# Designing a minibinder for a Bacteroidota four helix bundle protein

The target is a four helix bundle protein from Bacteroidota.

Target sequence: MEYKKEIKGWTIAFSVSIVKLTKELESKGIPFAIINQILRSGTSIGANVHEGKSSSSEKELIRYLSISLKSANETEYWLKIIQEAYSFESVTIKECEKELTELQKVIATIIIKLKSKQQVIKN

Starting binder sequence: DDDEDDEELIEILLRILRRGKGAKNYKRFAKALKDISVEELFGMSPKEYKEFLKKIAKKIKKQ

The two are predicted to dock like this:
Amino acid sequence: MEYKKEIKGWTIAFSVSIVKLTKELESKGIPFAIINQILRSGTSIGANVHEGKSSSSEKELIRYLSISLKSANETEYWLKIIQEAYSFESVTIKECEKELTELQKVIATIIIKLKSKQQVIKN
Amino acid sequence: DDDEDDEELIEILLRILRRGKGAKNYKRFAKALKDISVEELFGMSPKEYKEFLKKIAKKIKKQ
Repeated sequence: MEYKKEIKGWTIAFSVSIVKLTKELESKGIPFAIINQILRSGTSIGANVHEGKSSSSEKELIRYLSISLKSANETEYWLKIIQEAYSFESVTIKECEKELTELQKVIATIIIKLKSKQQVIKN
Repeated sequence: DDDEDDEELIEILLRILRRGKGAKNYKRFAKALKDISVEELFGMSPKEYKEFLKKIAKKIKKQ
């Protein structure tokens, strides 16, 4: 399956992967409370990227991307809990972890670029 | 490398976000990003991001 060519499409594809993972987790008896947390945090990554791209201000864009990155860090936490507390392993969760790391890197990179522009302006 | 300074790029990026220009690799990373616009970063495909970030990580490690 070919993902969308830019970050918004990429985060939608990631959200779809998270939905697929939650179905696996349900089938293995993982508690719904945990499944709900990873579903919320995993889909919030894209939701906040989308909101940030609609912003007309660099400060607002940084704010939404920062929230997106926090959601990604929370998703990472839940993925680790699922694997360690329930000894859960699957191709799906490993693919989600790999994709999540790549999304974290790109979102962090954009934030750093935006902040370096602001620092140059202030100085 | 004598002390294994091969931190994953994500850890370097998160440290920069926490500490700003006080972070060890901030200036190197900011310099590596100098020639790319925010618009270009948003427009990259996942494949292009992966290749771009590999180049950045390599530059930071070699400096």

Every structure and outcome here comes from computation rather than measurement.

## L14V, L33D and L53Q

Relative to the starting binder, our first template, is the L14V, L33D, L53Q design predicted to bind more tightly or more loosely? Far more loosely, so the template stays.

The design has no reliable modelled position on the target. In the template, binder Leu33 (helix 2) rests against target Thr109 and Lys113, and binder Leu53 (helix 4) against Lys105 and Thr109. Binder Leu14 (helix 1) only grazes target Leu69. Putting polar groups in place of two packed leucines probably costs most.

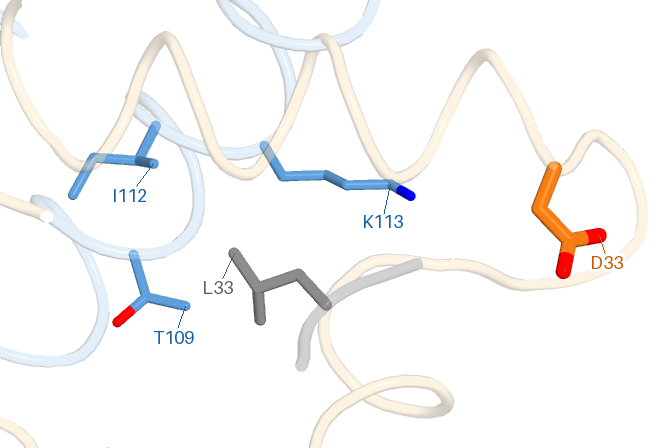
L33D, overlaid on the template's pose near Thr109, Ile112 and Lys113, with the old side chain gray, the new one orange and target residues blue. In every panel, a dashed line is a polar contact in that particular model; the discussion ignores those that don't recur across predictions.

## L17A and Y49S

Could you say whether L17A with Y49S is a favourable change? Yes, predicted binding improves, and this design becomes the template.

In helix 1, binder Ala17 keeps the leucine's contacts with target Ala108 and Ile111, gives up Ile112, and adds a backbone hydrogen bond to Lys115. In helix 4, binder Ser49 still touches target Trp10 but no longer Val106. Elsewhere, binder Leu14, Tyr26 and Leu33 gain packing against target Leu69, Ser116 and Ile112 respectively, while binder Leu13 loses some. Smaller side chains may let the helices settle better, though neither mutation can be credited alone.

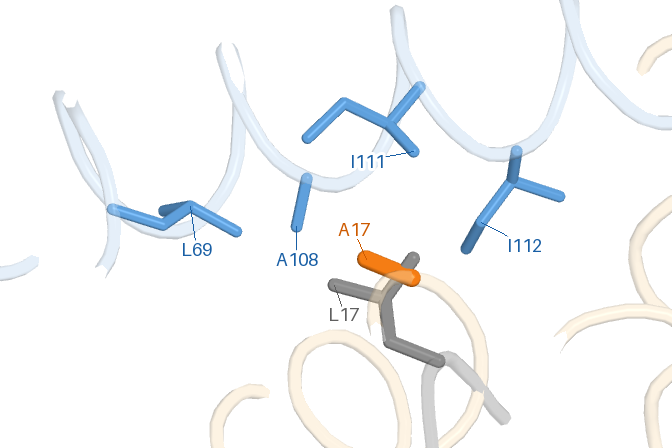
L17A with target Leu69, Ala108, Ile111 and Ile112.

## I16Y, Y26Q and S45N

Would you keep or drop the I16Y, Y26Q, S45N design? Drop it, as predicted binding suffers.

Binder Tyr16 meets target Ile112 just as isoleucine does. Binder Gln26 trades the tyrosine's packing and hydrogen bond at target Ser116 for a hydrogen bond to Gln119. In the binder's loop, Asn45 still touches target Lys5 but loses the bond between their backbones. Either lost anchor could matter.

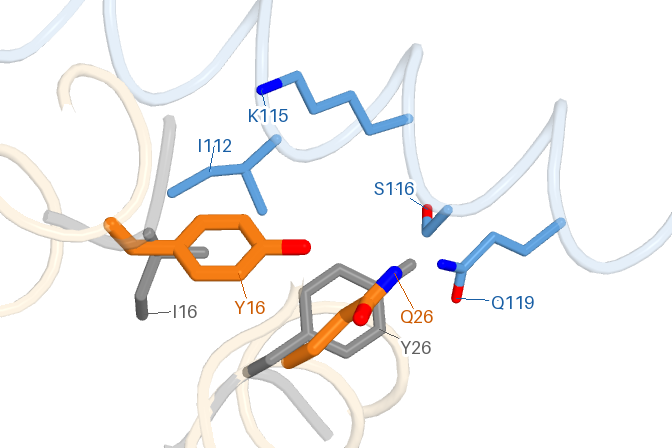
Y26Q and I16Y with target Ile112, Lys115, Ser116 and Gln119.

## K21L, Y26M and F42L

Is the K21L, Y26M, F42L design a tighter or looser binder than the template? Looser, by prediction, so it is set aside.

Binder Phe42 (helix 3) reaches across target Ile7, Lys53, Leu61, Leu65 and Ile110, whereas the smaller leucine packs against only Lys53 and Ile110. Binder Met26 lies against target Lys115 and Ser116 but lacks tyrosine's hydrogen-bonding hydroxyl. Binder position 21, in a loop, has little contact either way. Lost contacts alone cannot tell us which mutation is responsible.

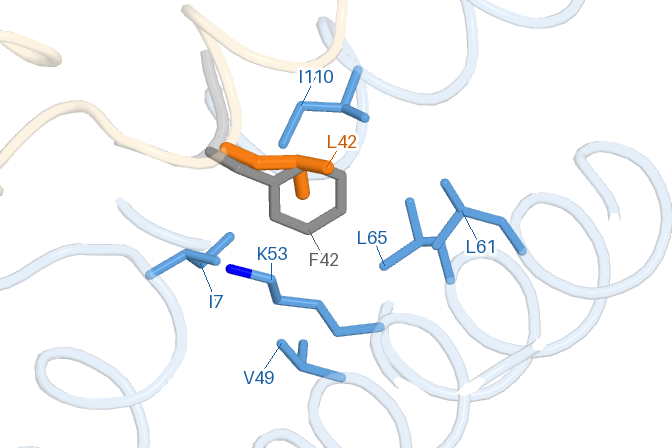
F42L with target Ile7, Val49, Lys53, Leu61, Leu65 and Ile110.

## D6F, K21N and V38I

Do D6F, K21N and V38I favour binding? No, the prediction is unfavourable, and the template stands.

Binder Asp6 (helix 1) forms a salt bridge with target Lys105, despite the like charge of Glu102 nearby. Phenylalanine finds no lasting contact there, and neither does binder Asn21. Binder Ile38 (helix 3) retains valine's contacts with target Lys113 and Leu114, leaving the lost salt bridge as the likeliest cost.

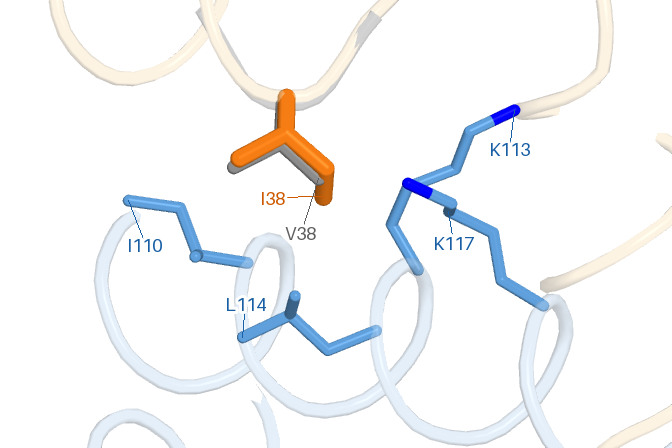
V38I with target Ile110, Lys113, Leu114 and Lys117.

## A17S and F42R

Should we keep or drop the A17S, F42R design? Drop it, because predicted binding is far weaker.

No convincing complex emerges. Arginine brings a positive charge to binder position 42, which faces a largely hydrophobic target patch edged by Lys53. Serine at binder position 17 puts a hydroxyl beside the nonpolar target Ala108 and Ile111. Burying either group would be expected to cost energy.

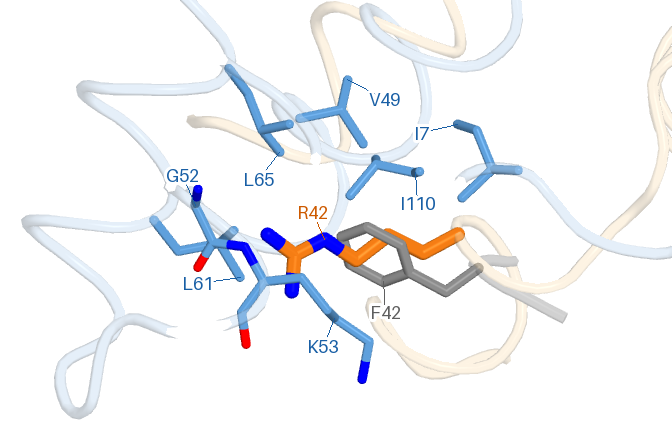
F42R, overlaid on the template's pose near target Ile7, Lys53, Leu61, Leu65 and Ile110.

## A17G and L53S

Do A17G and L53S tighten or loosen binding? They loosen it in the prediction, so neither is carried forward.

Binder Gly17 loses its hold on the target. Binder Ser53 merely brushes target Glu102 and Lys105, where leucine covers Lys105, Val106 and Thr109. The binder shifts: its Ile10 and Leu13 leave target Lys105, and its Asp6 pairs with target Lys115. Removing these nonpolar supports may allow it to slide.

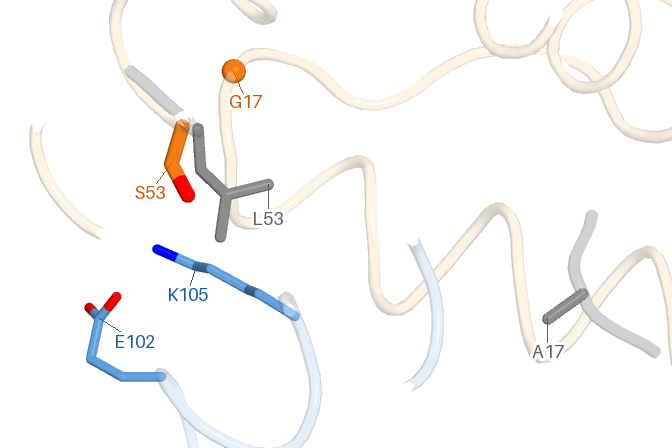
A17G and L53S, with the template overlaid on the new pose and target Glu102 and Lys105 drawn.

## G20D, Y26Q and I36Y

Is the combination of G20D, Y26Q and I36Y favourable? No, it is predicted to be strongly unfavourable and is discarded.

Binder Gln26 again lets go of target Ser116. In the binder's loops, Asp20 grazes target Lys115 as glycine does, and Tyr36 keeps the backbone bond to target Lys113. These modest differences do not explain so large a drop, although the first loop may need glycine's flexibility.

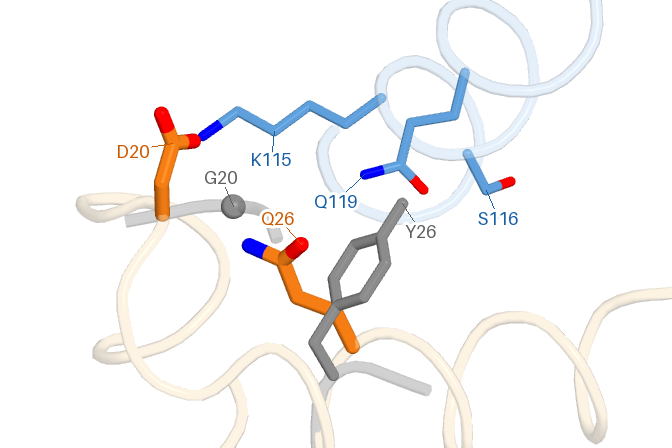
Y26Q and G20D with target Lys115, Ser116 and Gln119.

## A17N, R18F and E39L

Would you hold on to the A17N, R18F, E39L design? Let it go, since modelled binding weakens.

All three binder positions lose touch with the target. Gone are the packing of Ala17, the backbone bonds from Ala17 and Arg18 to target Lys115, and the salt bridge from Glu39 to target Lys53. The binder slides much as it does with A17G and L53S, suggesting that Ala17 helps position helix 1.

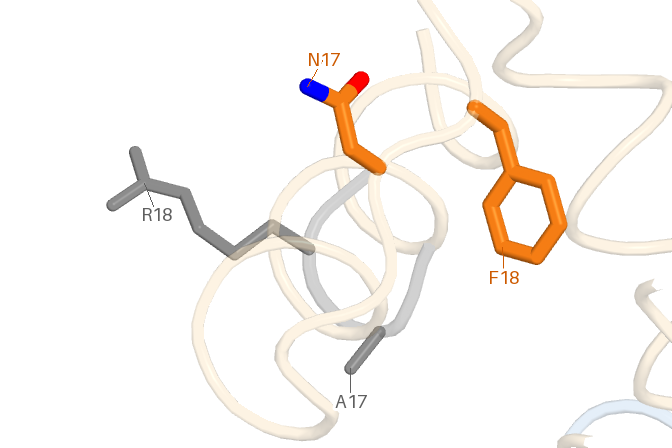
A17N and R18F, with the template overlaid on the new pose and no target residue near enough to draw.

## E39K and K50N

Compared with the template, is the E39K, K50N design tighter or looser? It is predicted to be much looser, and we leave it behind.

Its placement on the target is uncertain. In the template, binder Glu39 (helix 3) pairs with target Lys53, and binder Lys50 (helix 4) with target Glu99. The mutations remove both charge pairs, and Lys39 would probably repel Lys53 as well.

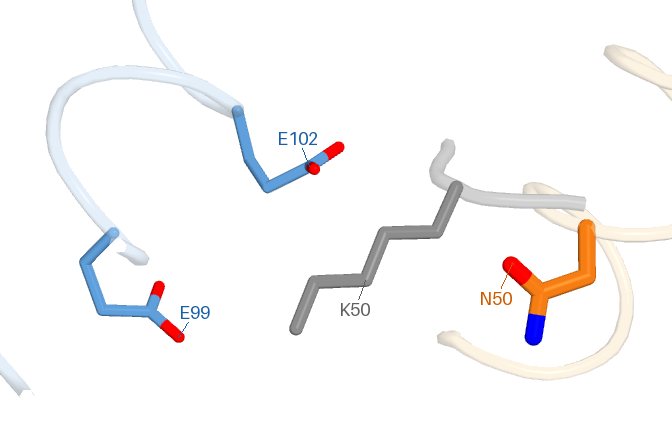
K50N, overlaid on the template's pose near target Glu99 and Glu102.

## I36Y and F42I

Could you say whether I36Y with F42I helps? It is about neutral in the prediction, so the template is unchanged.

Binder Tyr36 preserves the backbone bond to target Lys113. Binder Ile42 keeps its backbone bond to target Ile7 but packs against only Lys53 and Ile110, just like leucine. Phenylalanine's wider reach therefore seems dispensable here, which cautions against blaming F42L for the earlier decline.

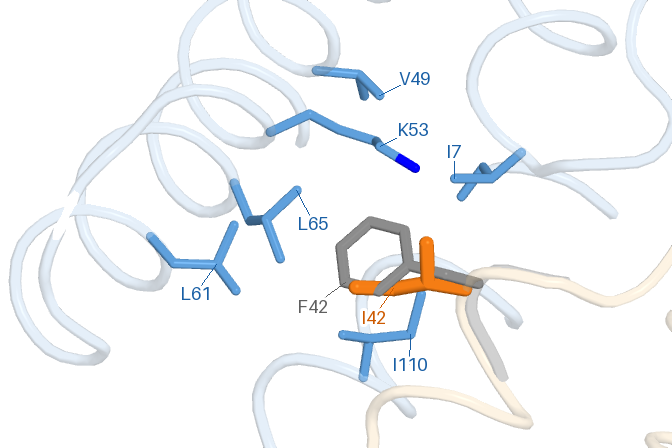
F42I with target Ile7, Val49, Lys53, Leu61, Leu65 and Ile110.

## I10N, K34W and L53E

Is the I10N, K34W, L53E design one to keep or drop? Drop it, as predicted binding falls sharply.

The binder finds no dependable pose. In the template, its Ile10 lies against target Gln104 and Lys105, and its Leu53 against Lys105, Val106 and Thr109. Polar replacements probably suit neither site, since even lysine offers a hydrocarbon stem for packing. Binder Lys34 bonds to target Lys113 through its backbone, so tryptophan's effect is harder to infer.

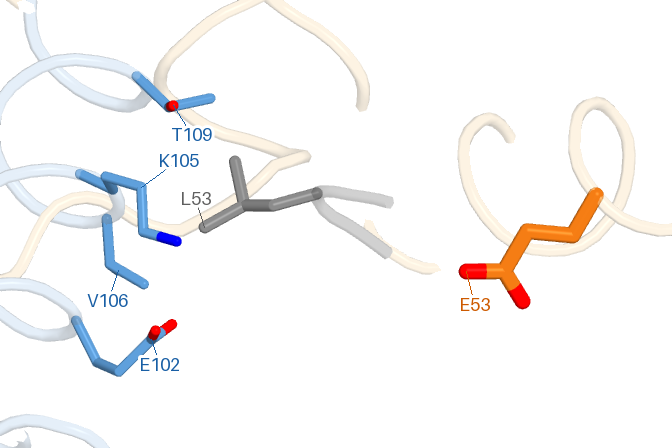
L53E, overlaid on the template's pose near target Glu102, Lys105, Val106 and Thr109.

## I10V, L14V and I36T

Do I10V, L14V and I36T give a tighter or looser binder? A tighter one, by prediction, and it becomes the template.

Binder Val10 adds target Thr101 to its contacts with Gln104 and Lys105. Binder Val14 still meets target Leu69, and binder Thr36 keeps the backbone bond to target Lys113. Smaller nonpolar side chains may seat helix 1 more comfortably, but the contacts barely explain the gain. Binder Lys50 loses its salt bridge to target Glu99, so that pair appears optional.

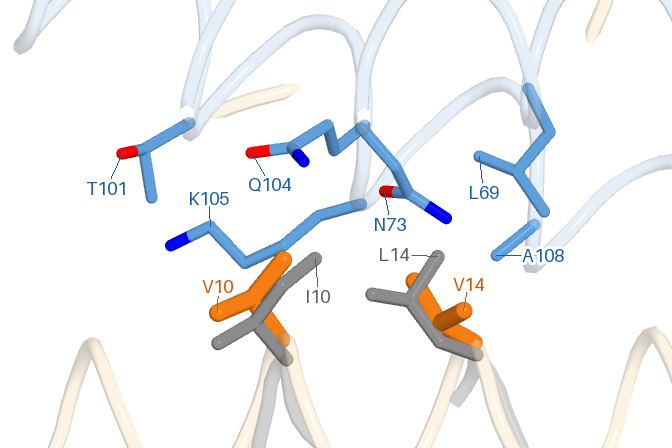
I10V and L14V with target Leu69, Asn73, Thr101, Gln104, Lys105 and Ala108.

## L13I and P46G

Are L13I and P46G a favourable pair? No, predicted binding declines, and the template remains.

Binder Ile13 adds target Ala108 to its contact with Lys105. In helix 4, however, binder Gly46 lacks the proline ring that sits against target Trp10. Binder Ser49 also leaves Trp10, and binder Phe42 loses its backbone bond to target Ile7. Flexible glycine may loosen this whole corner.

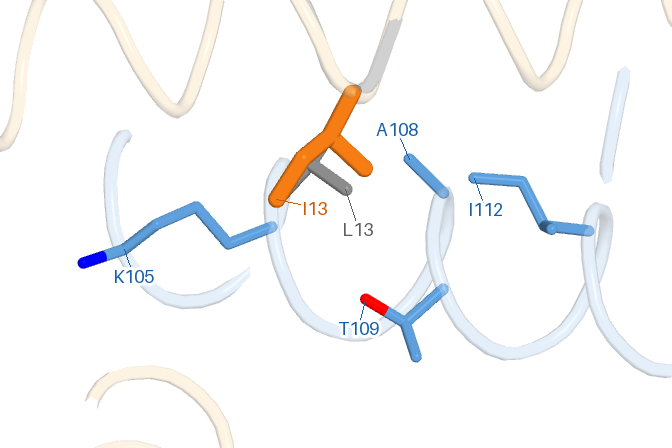
L13I with target Lys105, Ala108, Thr109 and Ile112.

## G20R and L33A

Would you keep the G20R, L33A design? No, drop it, because predicted binding suffers badly.

Binder Ala33 retains the backbone bond to target Lys113 but loses leucine's packing across Thr109, Ile112 and Lys113, probably leaving a gap. Binder Arg20 makes no stable contact, and its neighbour Arg18 loses the bond to target Lys115. Both Gly20 replacements appear in much weaker designs, though never alone.

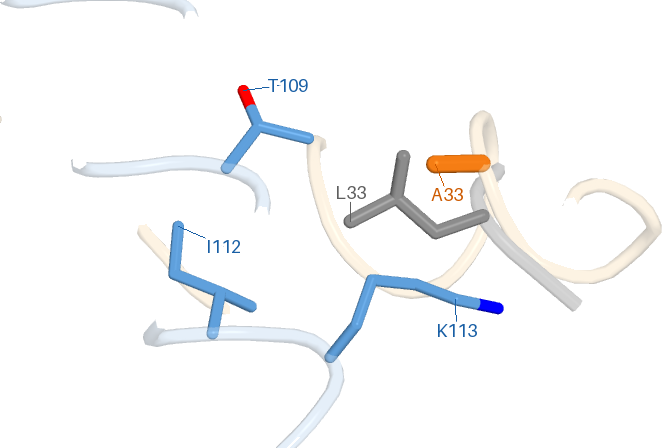
L33A with target Thr109, Ile112 and Lys113.

## I16Y and A30I

Is the I16Y, A30I design tighter or looser than the template? Far looser in the prediction, so it is not adopted.

Binder Tyr16 leaves target Ile112 for Thr101 and Lys105. In helix 2, binder Ile30 presses against target Ile112 and Ser116, where alanine only skims Ser116. Meanwhile, binder Tyr26 loses target Ser116, and binder Leu33 loses target Ile112. The added bulk seems to displace useful contacts.

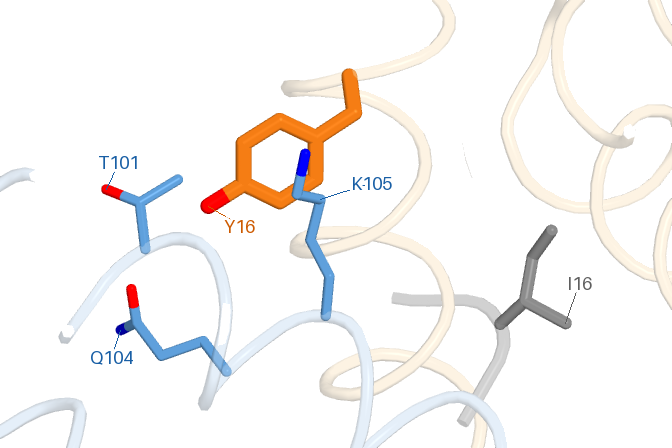
I16Y, with the template overlaid on the new pose and target Thr101, Gln104 and Lys105 drawn.

## What this target wants from a binder

The best design carries I10V, L14V, L17A, I36T and Y49S. It has a confidently modelled interface and is predicted to bind far better than the starting binder.

Final binder sequence: DDDEDDEELVEILVRIARRGKGAKNYKRFAKALKDTSVEELFGMSPKESKEFLKKIAKKIKKQ

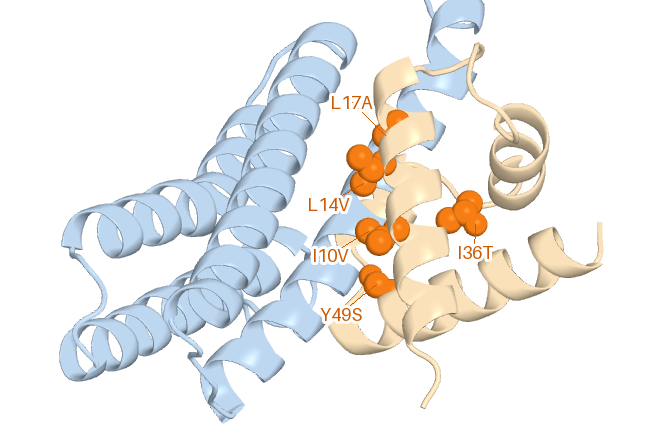
The final complex, with the target pale blue, the binder pale orange and the mutated side chains as orange spheres.

Because the mutations come in groups, preferences at single positions remain inferences. The predictions favor nonpolar packing along the target helix from Thr101 to Ser116, with compact binder residues Val10, Val14 and Ala17, alongside Ile16 and full-sized leucines at 33 and 53. Binder position 42 appears to need a hydrophobic side chain, though not necessarily an aromatic one.

Around this core, they favor binder Tyr26 at target Ser116, binder Pro46 at target Trp10, and acidic binder residues 6 and 39 opposite target Lys105 and Lys53. Binder position 36 contacts the target through its backbone and seems permissive.

The predictions disfavor polar or charged replacements at binder positions 10, 17, 33, 42 and 53, extra bulk at 16 and 30, a positive charge at 39, and replacing Gly20.